# Fitting a minibinder to a nuclear transport factor 2 family protein

This site mixes oily and aromatic side chains with charges of both signs, spread over strands, loops and helices. A binder has to cover the nonpolar surface while compensating the polar groups it takes away from water. The target is a nuclear transport factor 2 family protein from Alphaproteobacteria, and the minibinder has 81 residues. All structures and binding outcomes here come from computation, not experiment.

Target sequence: MTISTREVEQFFERYAQAFRDGLDGTLDEEFFRSLFSIQYIAAGPKGVMAGDNDHAFVERISKGYERYRQIGNKAVTVSEIEMHSIDETHCLVHVGWSSEFEKDGRRIDVPFTNAYLLEQNDGLLKVFGWITGDEVQLLKDNGLL

Starting binder: MKLTKEQAKKLQDFLKEKEDSLTEHSLKQFFFNNGGYSANGSGLAALFSDELQDEIIDTYRKAPSAKSIAKKYAEQFRNLQ

Predicted complex (target, then binder):
Amino acid sequence: MTISTREVEQFFERYAQAFRDGLDGTLDEEFFRSLFSIQYIAAGPKGVMAGDNDHAFVERISKGYERYRQIGNKAVTVSEIEMHSIDETHCLVHVGWSSEFEKDGRRIDVPFTNAYLLEQNDGLLKVFGWITGDEVQLLKDNGLL
Amino acid sequence: MKLTKEQAKKLQDFLKEKEDSLTEHSLKQFFFNNGGYSANGSGLAALFSDELQDEIIDTYRKAPSAKSIAKKYAEQFRNLQ
């Protein structure tokens, strides 16, 4: 069975909810870990790294969400999804995110796009890799740092 | 740059663990493991800033060894007791 666009859209709705839960300080570890394979690769301006989907991973993510909350990140939504099938159980997905910050009584919208590698195993989608840009520079460019 | 106590403790332990097996890649992996969740890529949560990572990597590249890094930050490592 090939991964459907509907399945990917539903998956990233759950991913977005995890993101919002993180901003609210209510992220459930089991829920968050359910979105990822047992191991993953992460790529960005610093190169390609690998990690395990474990408690330490969730702790690092939670600290990241706390920092975003502190600088005013109030909301995040999926603005666009573009799926590219690789085979029956793998796809590449470009996800456009719309993130809202509040600073000095003003709303600042920060769009960004990440690429995600998904696998489907026993009917469950999981992220096993991703590619991101320079997030700190993006925040600086928007006057948030 | 001077290391905080947390940065120094983590780096010293890592260098002792790796000793002669240290590589540039293992240094980058170490930085990633200490806050670089780069898919949602918040350098805000990273224990080692980009600038500090670059300084440490540059130190390694000039003299590829755990000793060269330990020498650069010897004062901070001594202060850990």

Each design mutates the incumbent, the best binder so far.

## 1. Positions 44 and 53

The mutations are L to S at position 44 and Q to R at position 53. Binder L44 rests on target R67, L139 and L145, while binder Q53 grazes target K46. Predicted binding after the pair is reduced. No reliable pose emerges; losing leucine's nonpolar surface may matter, but neither mutation is isolated.

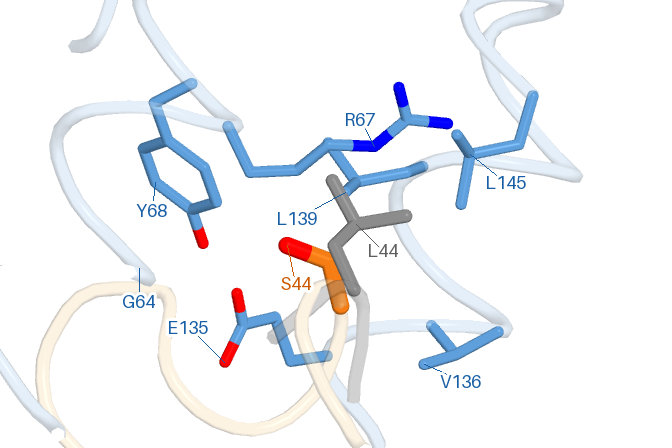
L to S at position 44, old side chain gray and new orange, with target R67, L139 and L145 in blue. Only one of the repeated predictions is pictured each time, with dashes for its possible hydrogen bonds; the text counts only contacts that most of the models share.

## 2. Position 39

A to L at position 39 enlarges a loop residue lying against target W130. In modelled binding, this puts the design on par with the incumbent, which stays. Leucine also reaches target F36, so there seems to be room for bulk but little reward.

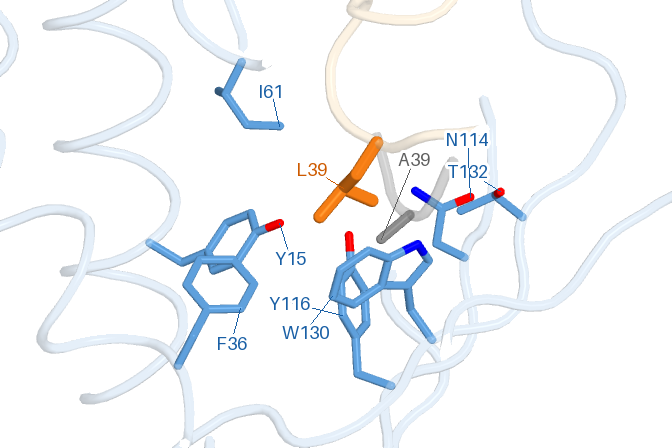
A to L at position 39, with target F36 and W130.

## 3. Position 44

L to V at position 44 shortens the residue that covers target R67, L139 and L145 and hydrogen bonds through its backbone to R67. If you make this mutation, predicted binding stays put, and leucine is retained. Valine touches target R67, Y68 and L139, suggesting that a smaller hydrophobic group can serve this patch.

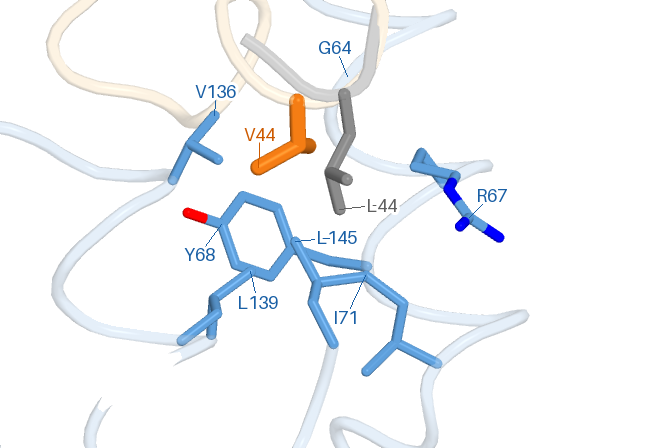
L to V at position 44, with target R67, Y68 and L139.

## 4. Position 42

S to Y at position 42 replaces a loop serine that skims target G64 and E135. As far as computed binding goes, the mutation is neutral and is not kept. Tyrosine only brushes target E135, apparently finding nothing to pack against.

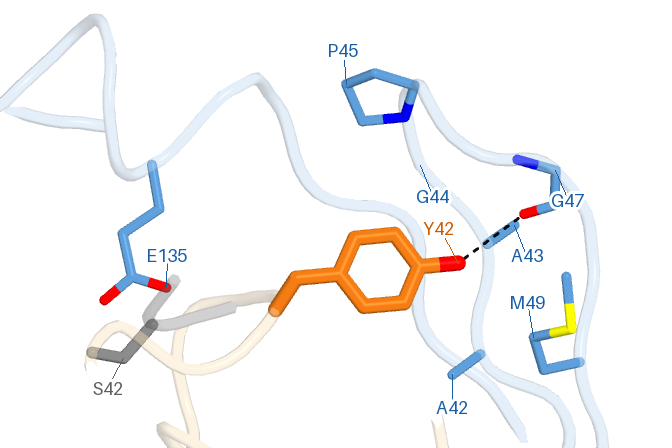
S to Y at position 42, with target M49 and E135, the old binder superimposed on the new pose.

## 5. Position 38

S to D at position 38 adds charge to a residue lightly touching target W130 and T132. Expected binding afterward is about unchanged, so serine stays. Aspartate approaches the similarly charged target E135, and binder D54 loses its salt bridge to target K46, without evident cost.

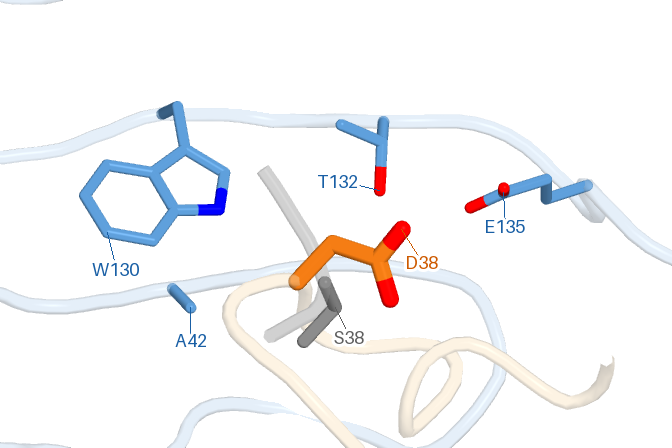
S to D at position 38, with target W130, T132 and E135.

## 6. Positions 25 and 37

This design combines H to Q at position 25 and Y to Q at position 37. The histidine grazes target V48 and M49; the tyrosine lies on target I61. The pair makes the design superior in predicted binding, and it becomes the incumbent.

Binder Q25 hydrogen bonds to the backbone of target V48. Binder Q37 bonds to the backbone of target A42, K46 and G47, while binder K28 loses its packing on target M49. Glutamine's amide both donates and accepts hydrogen bonds, which plausibly suits this strand and loop backbone, though the credit cannot be divided.

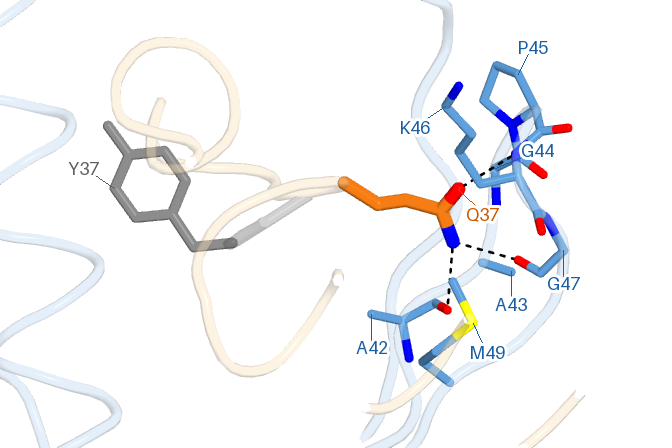
Y to Q at position 37, with target A42, K46 and G47, the old binder superimposed on the new pose.

## 7. Positions 32, 33, 41 and 50

The mutations are F to P at position 32, N to D at position 33, G to E at position 41 and D to S at position 50. On the target, the phenylalanine covers Y40, A42 and M49, the asparagine skims A50 and R60, the glycine bonds to E135, and the aspartate pairs with K46. With all four changed, predicted binding drops sharply, leaving no dependable pose. Proline could disrupt the binder's second helix, and glutamate could repel target E135.

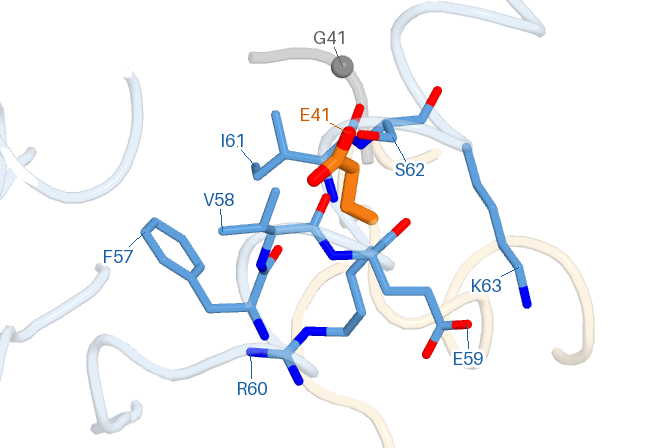
G to E at position 41, with target R60, I61 and K63, the variant superimposed on the earlier pose.

## 8. Position 32

F to L at position 32 removes the ring lying across target Y40, A42 and M49. For modelled binding, this is strongly detrimental. Leucine contacts target K46 and G47 instead, and binder Q25 and Q29 lose their bonds to the target backbone. The ring probably seats the helix so that those bonds can form.

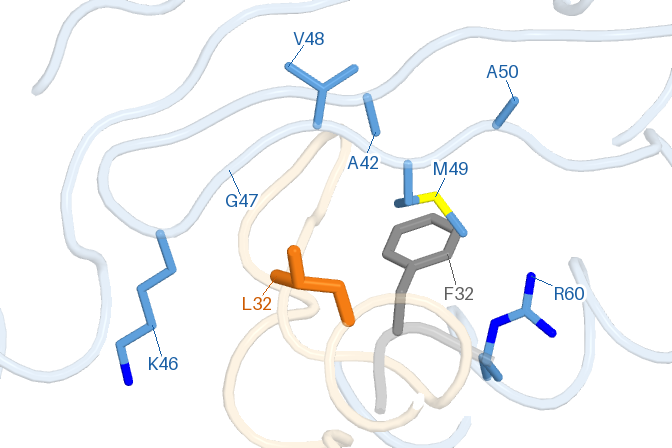
F to L at position 32, with target K46, G47 and M49.

## 9. Positions 32 and 54

F to M at position 32 replaces the same ring, while D to E at position 54 lengthens a residue now just brushing target K46. Predicted binding after these mutations is greatly reduced, and the pose is uncertain. Methionine, like leucine, may lack the flat face needed here, although the glutamate could contribute.

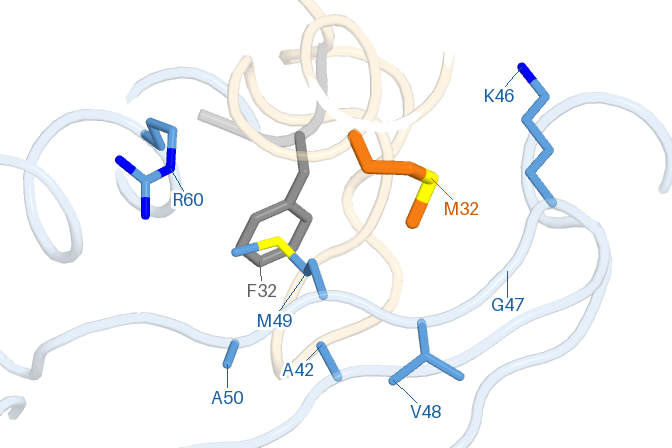
F to M at position 32, with target A42 and M49.

## 10. Position 50

D to K at position 50 reverses a charge that pairs with target K46 but sits near the acidic target D134. In computed binding, the design is inferior to the incumbent. Lysine forms a salt bridge with target D134, yet binder Q37 loses its bonds to target A42 and K46. A positive charge beside that target loop may unsettle the fit.

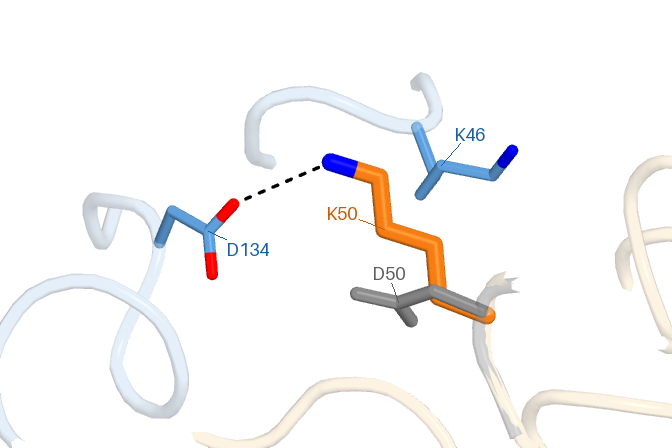
D to K at position 50, with target K46 and D134.

## 11. Positions 35, 41, 44 and 53

This design makes G to N at position 35, G to Y at position 41, L to D at position 44 and Q to L at position 53. Binder G35 and Q53 are peripheral, but G41 bonds to target E135, and the leucine covers target R67, Y68, L139 and L145. If you make these mutations, expected binding falls steeply. No credible pose remains; putting a charge on a largely nonpolar patch is one possible cause.

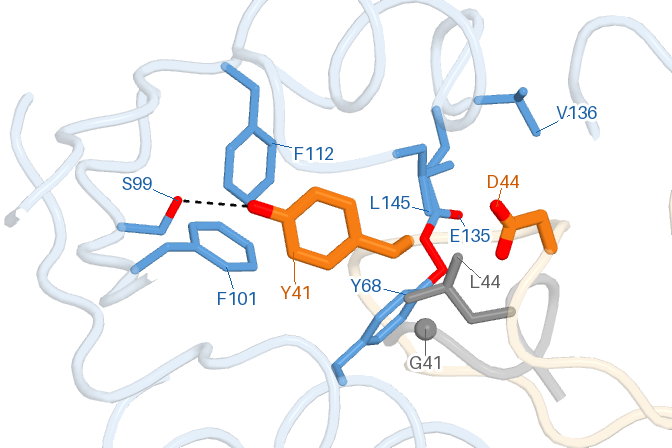
L to D at position 44 and G to Y at position 41, with target Y68, E135 and L145.

## 12. Positions 33, 39, 45 and 51

The mutations are N to Y at position 33, A to F at position 39, A to T at position 45 and E to W at position 51. Binder A39 meets target Y116 and W130, binder A45 meets target K63, and the other two make only glancing contact. As far as predicted binding goes, the set is severely detrimental. Every side chain grows, so crowding is plausible, but there is no trustworthy pose to check.

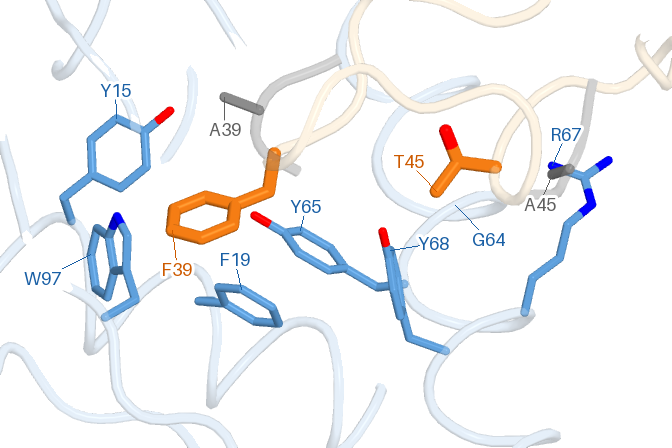
A to F at position 39 and A to T at position 45, with target Y15, Y65 and Y68.

## 13. Position 50

D to S at position 50, now made alone, removes the charge near target K46 and D134. Modelled binding afterward is improved, giving a new incumbent. Serine hydrogen bonds to target K46 through both backbone and side chain. A small neutral group seemingly holds that lysine without repelling either charged neighbor, unlike aspartate or lysine.

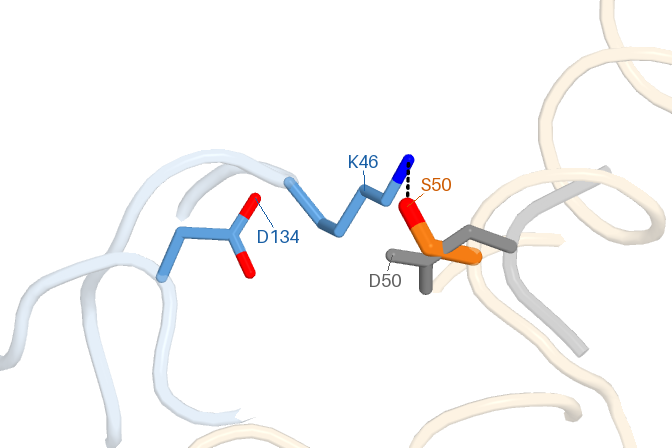
D to S at position 50, with target K46 and D134.

## 14. Positions 29 and 50

Q to R at position 29 accompanies S to D at position 50. The glutamine lies on target M49 and bonds to the backbone of target A50; the serine holds target K46. The pair leaves the design far inferior to the incumbent in predicted binding. Arginine keeps the backbone bond but not the packing, and binder Q25, F32 and Q37 lose contacts. Restoring aspartate near target D134 probably explains some of the loss.

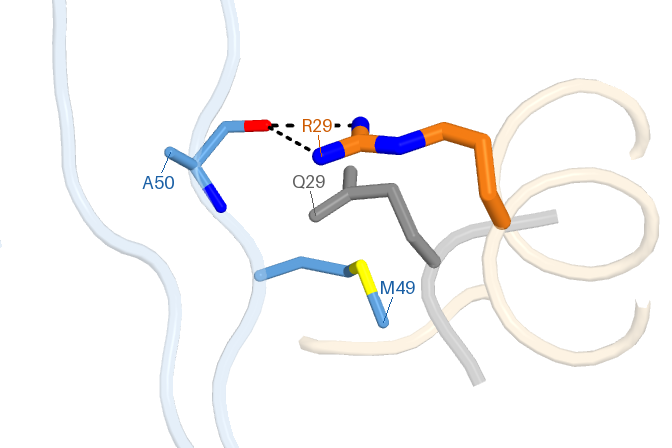
Q to R at position 29, with target M49 and A50.

## 15. Positions 4, 33, 39 and 43

The mutations are T to D at position 4, N to D at position 33, A to G at position 39 and G to I at position 43. The threonine has no stable target contact; the others respectively skim target R60, the surface around W130, and E135 and V136. Make all four and computed binding goes up, so all are carried forward.

Binder I43 now rests on target V136, and the backbone of binder S38 bonds to target W130, although binder N40 and S42 lose some packing. New hydrophobic contact and a more pliable loop may both help, but no mutation is isolated.

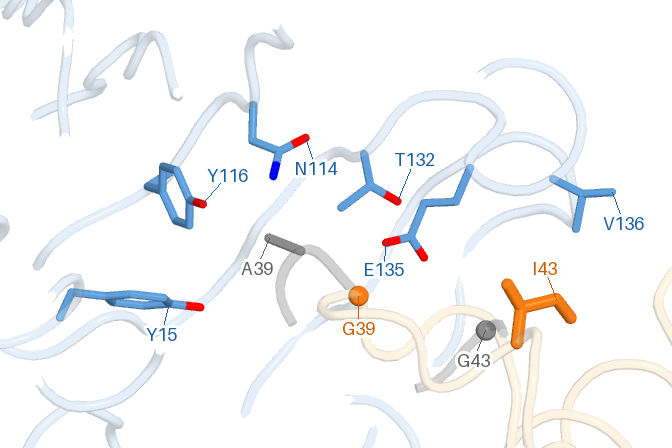
A to G at position 39 and G to I at position 43, with target T132, E135 and V136.

## 16. Positions 28, 29, 43 and 45

This design makes K to Y at position 28, Q to V at position 29, I to H at position 43 and A to Y at position 45. On the target, the lysine grazes K46 and M49, the glutamine engages M49 and A50, the isoleucine meets V136, and the alanine meets K63. For expected binding, the combination is highly detrimental. The pose is unresolved, though valine's inability to replace glutamine's hydrogen bond may contribute.

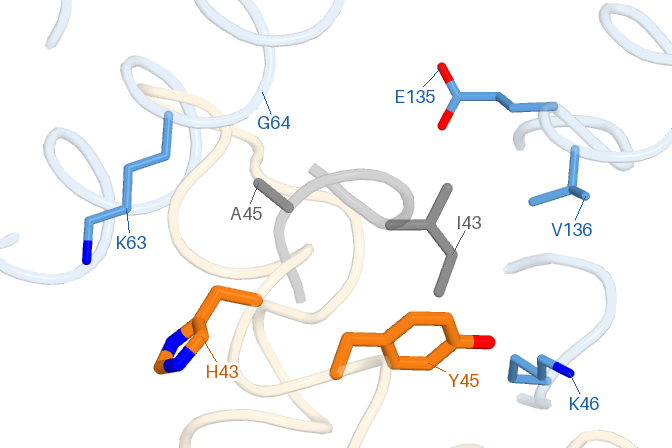
I to H at position 43 and A to Y at position 45, with target K63 and V136, the variant superimposed on the earlier pose.

## 17. Position 53

Q to E at position 53 puts a negative charge on a residue brushing target K46. Predicted binding after this mutation is reduced. Glutamate lies against that lysine without forming a salt bridge, while binder Q37 loses its bond to target A42 and binder N40 its bond to target Y65. The cost seems to arise indirectly, in the binder's loop.

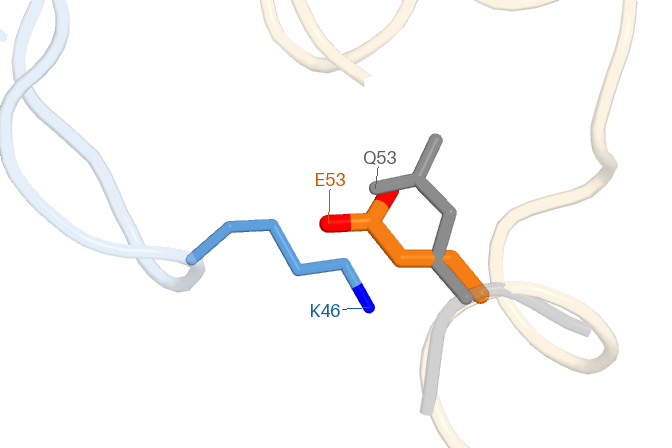
Q to E at position 53, with target K46.

## 18. Positions 25 and 32

Q to R at position 25 joins F to W at position 32. The glutamine bonds to the backbone of target V48, and the phenylalanine covers target Y40, A42 and M49. In modelled binding, the design is inferior to the incumbent. Arginine preserves the bond, but tryptophan retains only target M49, and binder Q29 and Q37 lose bonds to the target backbone. The larger ring may shift the helix, though arginine could share the blame.

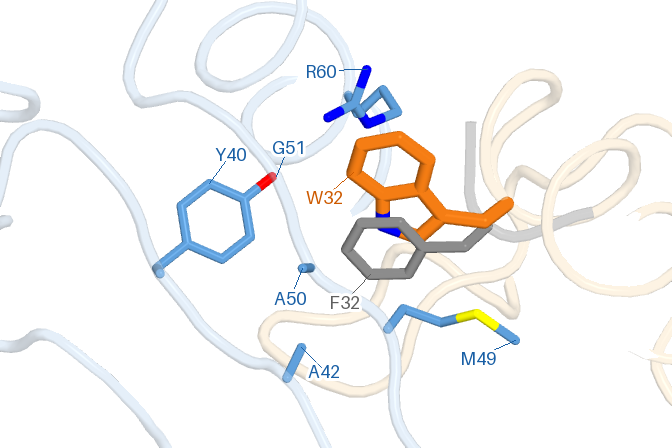
F to W at position 32, with target Y40, A42 and M49.

## What the target wants

Design 15 is the best overall, with predicted binding far better than the start. It carries the mutations of designs 6, 13 and 15.

Final binder: MKLDKEQAKKLQDFLKEKEDSLTEQSLKQFFFDNGGQSGNGSILAALFSSELQDEIIDTYRKAPSAKSIAKKYAEQFRNLQ

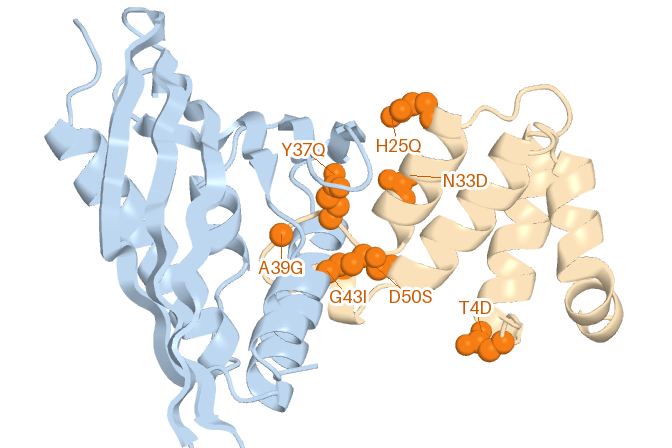
The final complex, target pale blue and binder pale orange, with side chains that differ from the start as orange spheres.

The predictions favor phenylalanine at binder position 32, over target Y40, A42 and M49; every design replacing it fares worse, although only leucine is tested alone. Around it, they favor glutamines at positions 25, 29 and 37 that hydrogen bond to the target backbone.

In the binder's loop, the favored design places hydrophobic I43 and L44 against target V136, Y68 and L139, and valine is tolerated at position 44. Binder N40 bonds to target Y65, the backbones of binder N40 and G41 bond to target E135, and binder A45 rests on target K63.

In the third helix, the predictions prefer small, neutral serine at position 50, with binder E51 and D54 forming salt bridges to target K140 and K46 respectively. They argue against either charge at position 50, glutamate at position 53, and several bulky substitutions at once in and around the loop.